# Reshaping a nanobody against a halobacterial PhiH1 repressor-like protein

Target, a PhiH1 repressor-like protein from Halobacteria (possibly a single domain): MKLRQPTDFLILEALEETGRNVATNLKAHTGKGRKNINTRLPMLTDYGLVRKIGPKEQSGLYEITSKGEAALAHRDEYDEVVDFEQLIEDDTRSTG

Starting nanobody: EVQLVESGGGLVQAGGSLRLSCVASGISSNLNVAAWYRQPPGNERDWVATIVNDLTDYADSVKGRFTVSRDNAKNTLYLQMNSLEPEDTATYYCWDYRAEIWGQGTLVTVSS

Computed backbone of the complex, before any changes:
């Protein structure tokens, strides 16, 4: 798992604060360009930190997952831990 | 019981305009978080637009031509379609993210 700082954590924070949201609104909340947001959302989805909401993969709507919330809660540890994905998966299981 | 009913479809010439409506009924349907999809003949159902309260997003192919809006008093979602092209020909469906249901669809045919 390789997260881009601060962009990926800004996206996760925006989704935690606003709930289900669209890429255009995430641009406004994060200060990042629409193209940058559109590049990162699929990567965050592949990591399991966000999910697309809707009946099709092209939904336009995203929400943060429990794993994404755990990643956000541990953002200050990202550069310090050897296995960040294991850290947040352990936290996700203990909350679930 | 929750239902979504689309209307306003029909035959229109290229360059023309149509406004689609989606009326929601039932306890769990409020169209505050909703979308329009379309299914071209012989193809899969594609995302068109999403509304989250008052904030909107659009597929690139319709951006600048289509506008989604909502009338909460009538529990109705609208899709204003301008500058229609033959490629916009499809059955249009509304989707309620909260109720997770489809409407029955309304056919739009754009002739050249």
């Amino acid at each position: 798992m390789k997260l881009r700082q601060p962009t990926d954590f800004l996206i996760l924070e925006a989704l935690e604060e606003t709930g289900r949201n669209v890429a255009t609104n995430l641009k406004a909340h994060t200060g990042k360009g629409r193209k940058n947001i559109n590049t990162r959302l699929p990567m965050l989805t592949d990591y399991g930190l966000v999910r697309k909401i809707g009946p099709k993969e092209q939904s336009g709507l995203y929400e943060i997952t429990s794993k994404g919330e755990a990643a956000l809660a541990h953002r200050d540890e990202y550069d310090e831990v050897v296995d960040f994905e294991q850290l947040i998966e352990d936290d996700t299981r203990s909350t679930g | 019981e929750v239902q979504l009913v689309e209307s306003g479809g029909g035959l229109v010439q290229a360059g023309g305009s149509l406004r689609l409506s989606c009326v929601a009924s039932g306890i769990s349907s409020n169209l505050n978080v909703a979308a329009w999809y379309r299914q071209p003949p012989g193809n899969e159902r594609d995302w068109v637009a999403t509304i989250v309260n008052d904030l909107t997003d659009y597929a690139d192919s319709v951006k600048g031509r289509f506008t989604v809006s909502r009338d909460n008093a009538k529990n109705t979602l609208y899709l204003q379609m301008n500058s229609l092209e033959p490629e916009d020909t499809a059955t249009y469906y509304c989707w309620d993210y909260r109720a997770e249901i489809w409407g029955q669809g309304t056919l739009v045919t754009v002739s050249s």

Residues are numbered sequentially along each chain, without an antibody scheme. The structures and binding effects that follow, however plausible, were computed and not measured.

The site combined a target loop, I53 to L61, with the stretch from V22 to N25 and the helical residue R34. The nanobody met the loop mainly through framework residues Y37, W47 and W102 and CDR3 residues W95 and Y97, while its CDR2 faced the other patch. Each design was built on and compared with the reference, the best sequence up to that point. All substitutions were in the nanobody.

## Design 1: L55T and Y97F

With L55T in CDR2 and Y97F in CDR3, the modelled interface improved greatly, and this became the reference. Leucine had only rested against target N25, whereas the smaller threonine hydrogen-bonded to it and also touched T24. Phenylalanine gave up tyrosine's hydrogen bond to the target S59 backbone but still lay against I53, G54 and L61. Nanobody V33, V52 and D57 also gained contacts. Either substitution could have driven the gain.

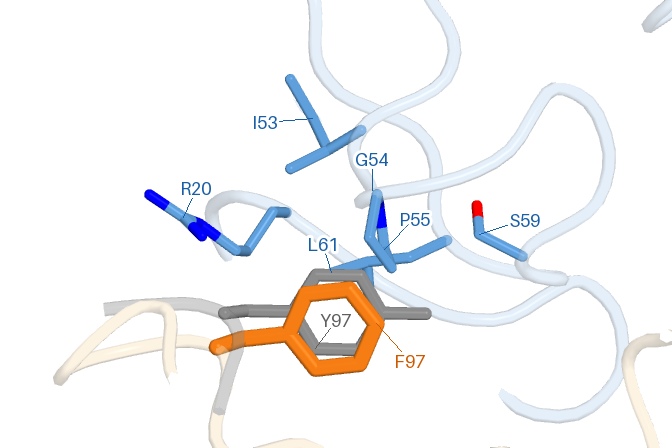
Y97F near target I53, G54, S59 and L61, with the old side chain gray, the new one orange and target residues blue. Only one of the repeated predictions is pictured each time, with dashes for its possible hydrogen bonds; only those that persist from model to model count as bonds in the text.

## Design 2: T55E and A99N

Pairing T55E with A99N in CDR3 gave a design predicted to bind far worse. No reliable complex emerged. Nanobody A99 had made no steady contact, so suspicion falls on the longer, charged glutamate beside target T24 and N25, though it was not tested alone.

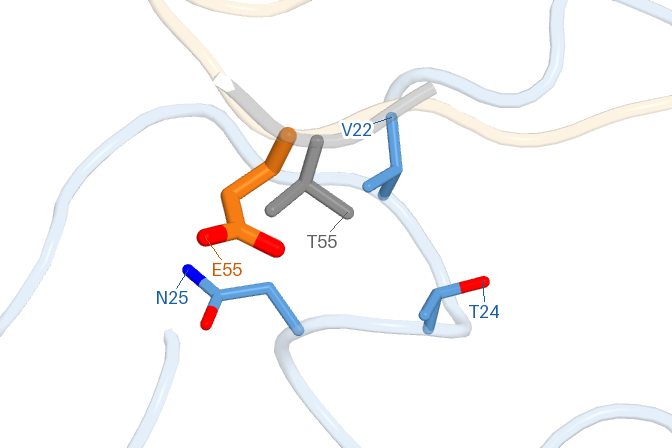
T55E with target V22, T24 and N25.

## Design 3: D57M

D57M, in CDR2, caused the modelled interface to deteriorate sharply, leaving no dependable binding arrangement. Aspartate had hydrogen-bonded to the target's T24 side chain and A23 and T24 backbone, and formed a salt bridge with R34. Methionine has no carboxylate to serve these partners.

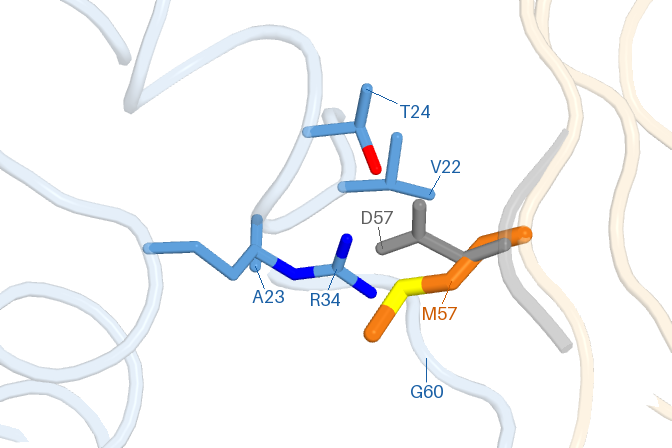
D57M among target V22, A23, T24 and R34.

## Design 4: V52A and T55F

The CDR2 pair V52A and T55F was predicted to bind much worse. Valine had fitted against target N21 and V22, while alanine only grazed V22 and L61. Phenylalanine still touched T24 and N25, without threonine's hydrogen bond. Nanobody D57 lost its bonds to the target backbone, suggesting that the changes in size had displaced CDR2.

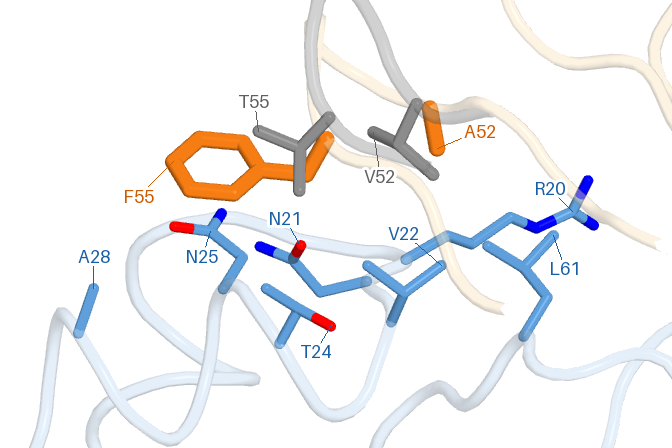
T55F and V52A near target N21, V22, T24 and N25.

## Design 5: V33T and F97L

Predicted binding became far worse with V33T in CDR1 and F97L. The nanobody could not be placed reliably. Both original residues had touched target L61. Threonine adds polarity there and leucine lacks a flat aromatic face, so either might have weakened the fit.

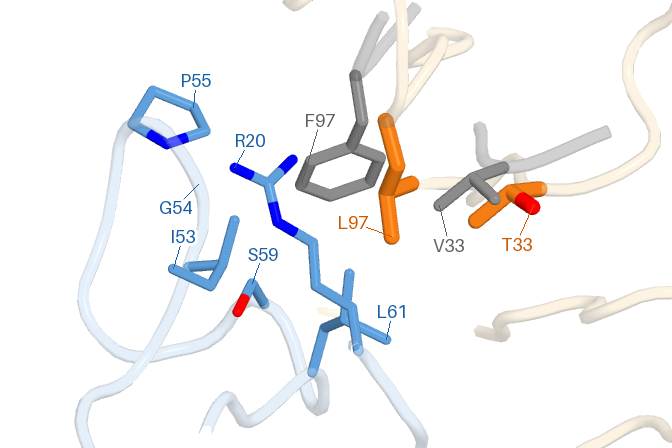
F97L and V33T near target I53, G54, S59 and L61.

## Design 6: V33M and F97M

Under V33M and F97M, the modelled interface deteriorated severely, again without a trustworthy complex. Methionine is hydrophobic but flexible, so the contact around target L61 may depend on shape as well as nonpolar character.

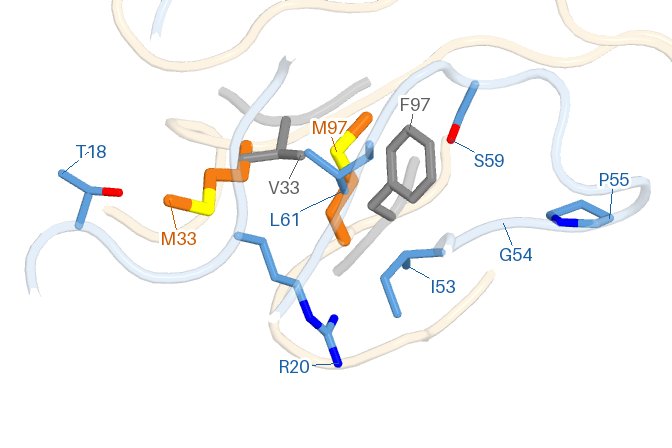
F97M and V33M beside target R20, I53, S59 and L61.

## Design 7: V33M and T50W

Combining V33M with T50W in CDR2 was predicted to make binding far worse. The binding geometry was left uncertain. Nanobody T50 had touched target V22 and L61 and hydrogen-bonded to the S59 backbone. Tryptophan may be too bulky for that space, although V33M could share the blame.

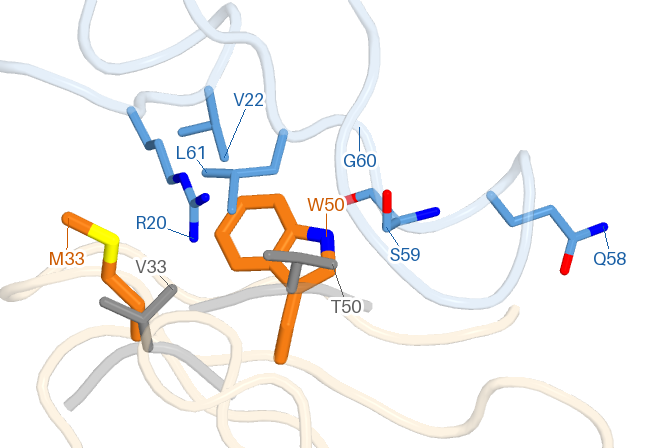
T50W and V33M with target V22, S59 and L61.

## Design 8: W95F

The CDR3 substitution W95F was predicted to bind worse. Both rings lay against target P55, so the contacts alone do not explain the loss. Proline stacks well on aromatic faces, and tryptophan's broader one may cover it better.

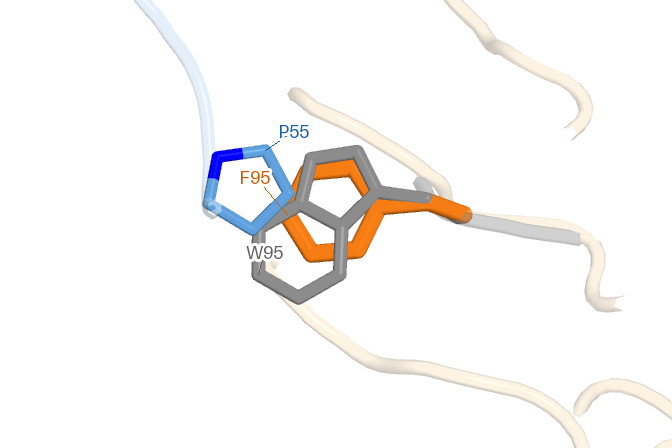
W95F against target P55.

## Design 9: D57N

With D57N, the modelled interface deteriorated steeply. No credible placement remained. Asparagine is nearly aspartate's size and can form hydrogen bonds, but it is neutral. This points to a need for the carboxylate, which pairs with target R34 and accepts hydrogen bonds around T24.

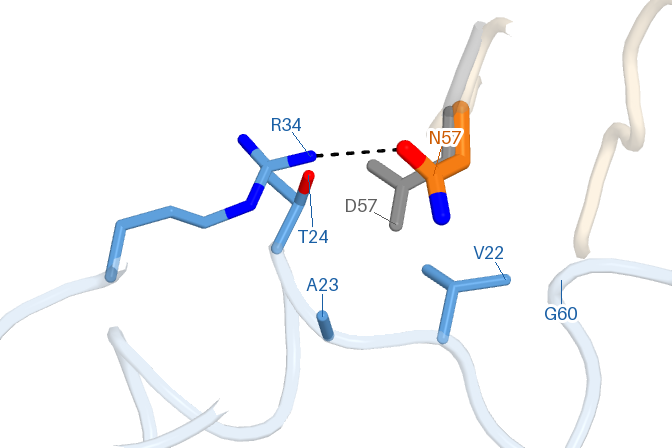
D57N near target A23, T24 and R34.

## Design 10: T55I and F97Y

T55I together with F97Y led to much worse predicted binding. The complex could not be modelled with confidence. Isoleucine replaced the hydroxyl that had bonded to target N25 with extra bulk, while tyrosine restored the starting residue. The pair thus resembled the starting design and, like it, fell well short of the reference.

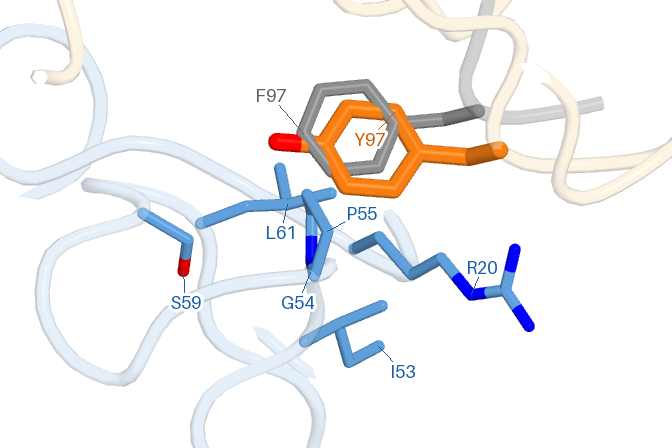
F97Y with target I53, G54, S59 and L61.

## Design 11: T55N

On its own, T55N made the modelled interface deteriorate substantially. Asparagine touched target N25 but lost the hydrogen bond to it and the contact with T24. Nanobody V52 also parted from target N21. Polarity alone was evidently insufficient, and the larger side chain may have fitted poorly.

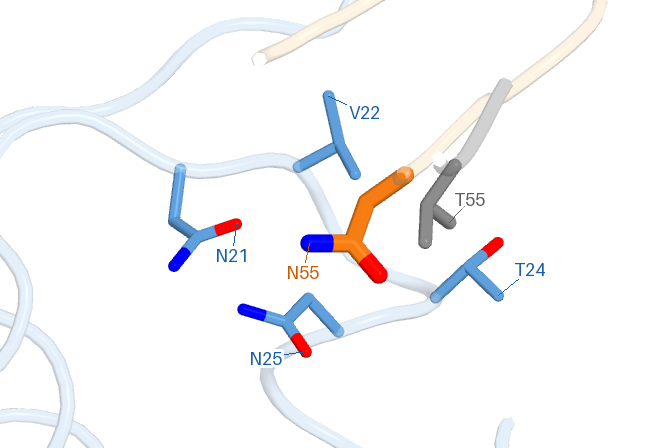
T55N beside target N21, T24 and N25.

## Design 12: V52S and D57R

The design carrying V52S and D57R was predicted to bind far worse. It yielded no convincing complex. Serine offers less nonpolar surface to target V22, and arginine puts a positive charge where aspartate had paired with the positive R34.

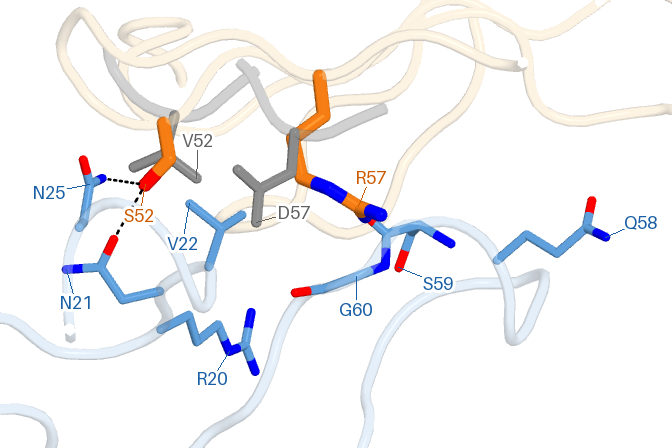
D57R and V52S near target N21, V22 and S59.

## Design 13: V33E

V33E improved the modelled interface and became the reference. Valine had touched target L61, whereas glutamate reached R20 and formed a salt bridge. The backbone of nanobody F97 also gained a hydrogen bond to R20. Recruiting this arginine apparently outweighed losing a small hydrophobic contact.

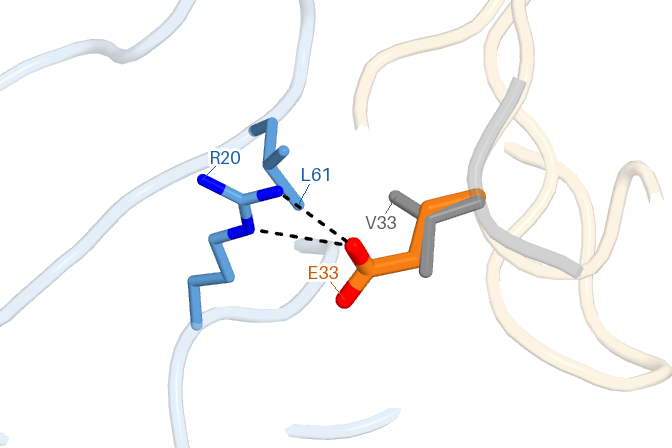
V33E with target R20 and L61.

## Design 14: T55A and T56V

Adding T55A and T56V in CDR2 gave a design predicted to bind better, which took over as the reference. Alanine kept the contact with target T24 but gave up the bond to N25, which now hydrogen-bonded to the backbone of nanobody V52. Position 56 only brushed T24, before and after. Nanobody K63 no longer sat near the like-charged target R34. A smaller residue at 55 may have let CDR2 settle, but neither substitution was isolated.

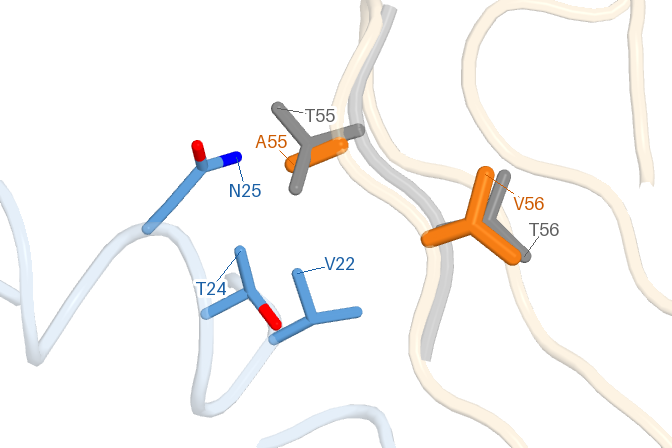
T55A and T56V near target V22, T24 and N25.

## Design 15: D57W

After D57W, predicted binding was far worse. Tryptophan spread across target V22, A23, T24, K27 and R34 but lost aspartate's hydrogen bonds and salt bridge. Nanobody V52 lost its bond to target N25, and nanobody K63 again approached R34. Broader contact apparently could not replace matched polar chemistry.

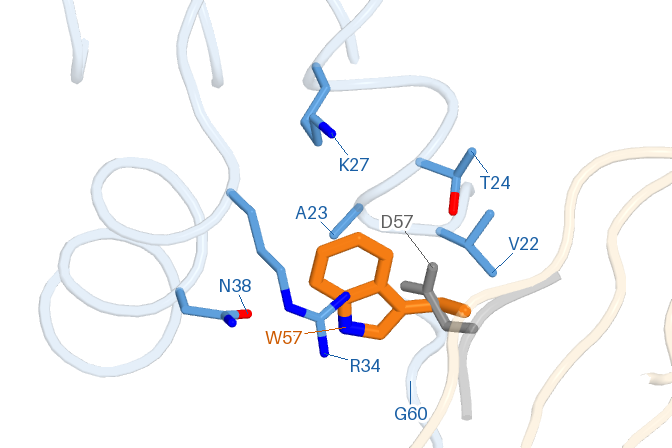
D57W among target V22, A23, T24, K27 and R34.

## Design 16: E33V and A55E

The modelled interface deteriorated markedly with E33V and A55E. Valine forfeited the salt bridge to target R20 and only skimmed L61. Glutamate at 55 touched T24 and N25, but nanobody V52 lost its N21 contact and N25 bond. Both substitutions plausibly contributed.

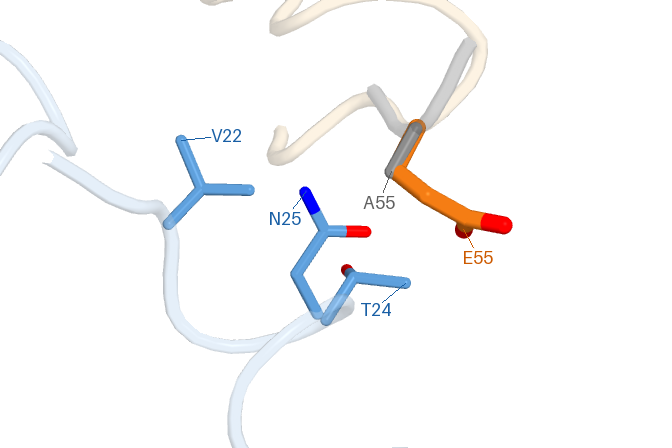
A55E beside target V22, T24 and N25.

## Design 17: V56N and F97W

V56N with F97W was predicted to bind much worse. Tryptophan kept phenylalanine's partners and added a hydrogen bond to the target I53 backbone, while the backbone of nanobody N56 bonded to target T24. However, nanobody E33 lost close contact with target R20, and nanobody V52 lost its hold on N21 and N25. The new bonds may have come at the expense of the surrounding fit.

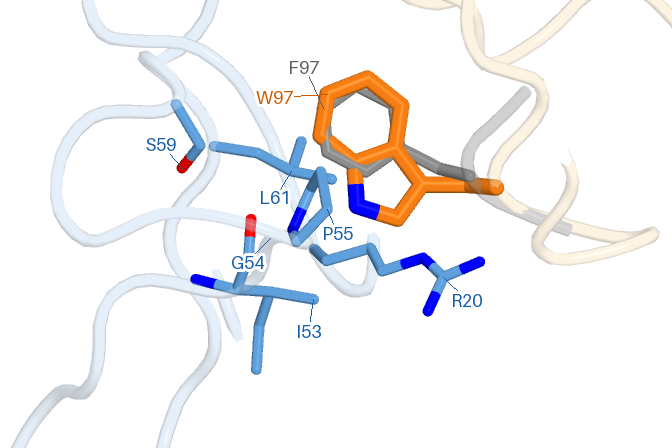
F97W with target R20, I53, G54, S59 and L61.

## What the predictions favor

Design 14 was the best overall, carrying V33E, L55A, T56V and Y97F relative to the start. It was predicted to bind far better than the starting nanobody, with a confidently modelled interface.

Final nanobody: EVQLVESGGGLVQAGGSLRLSCVASGISSNLNEAAWYRQPPGNERDWVATIVNDAVDYADSVKGRFTVSRDNAKNTLYLQMNSLEPEDTATYYCWDFRAEIWGQGTLVTVSS

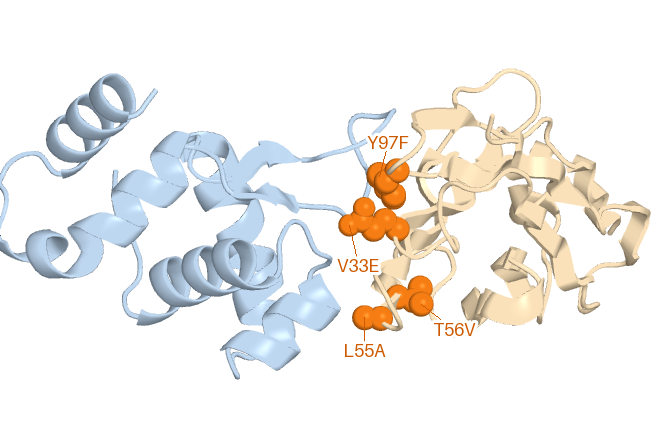
The final complex, with the target pale blue, the nanobody pale orange and side chains that differ from the start as orange spheres.

The predictions favor acidic nanobody residues opposite two target arginines: E33 for R20 and D57 for R34. D57 also bonds to target A23 and T24, and every replacement tried was heavily penalized.

Along the target loop, they favor aromatic surfaces: W95 over P55, and F97 against I53, G54, S59 and L61. Alternatives at 97 fared poorly, though always alongside another substitution. Nanobody Y37, W47 and W102 also line this loop but were never varied.

In CDR2, the models favor a small residue at 55, alanine or threonine, with T50 and V52 kept against target V22. The changes to avoid are added bulk at 55, a smaller ring at 95, loss of the carboxylate at 57, and new contacts that cost the existing ones around target R20, N21 and N25.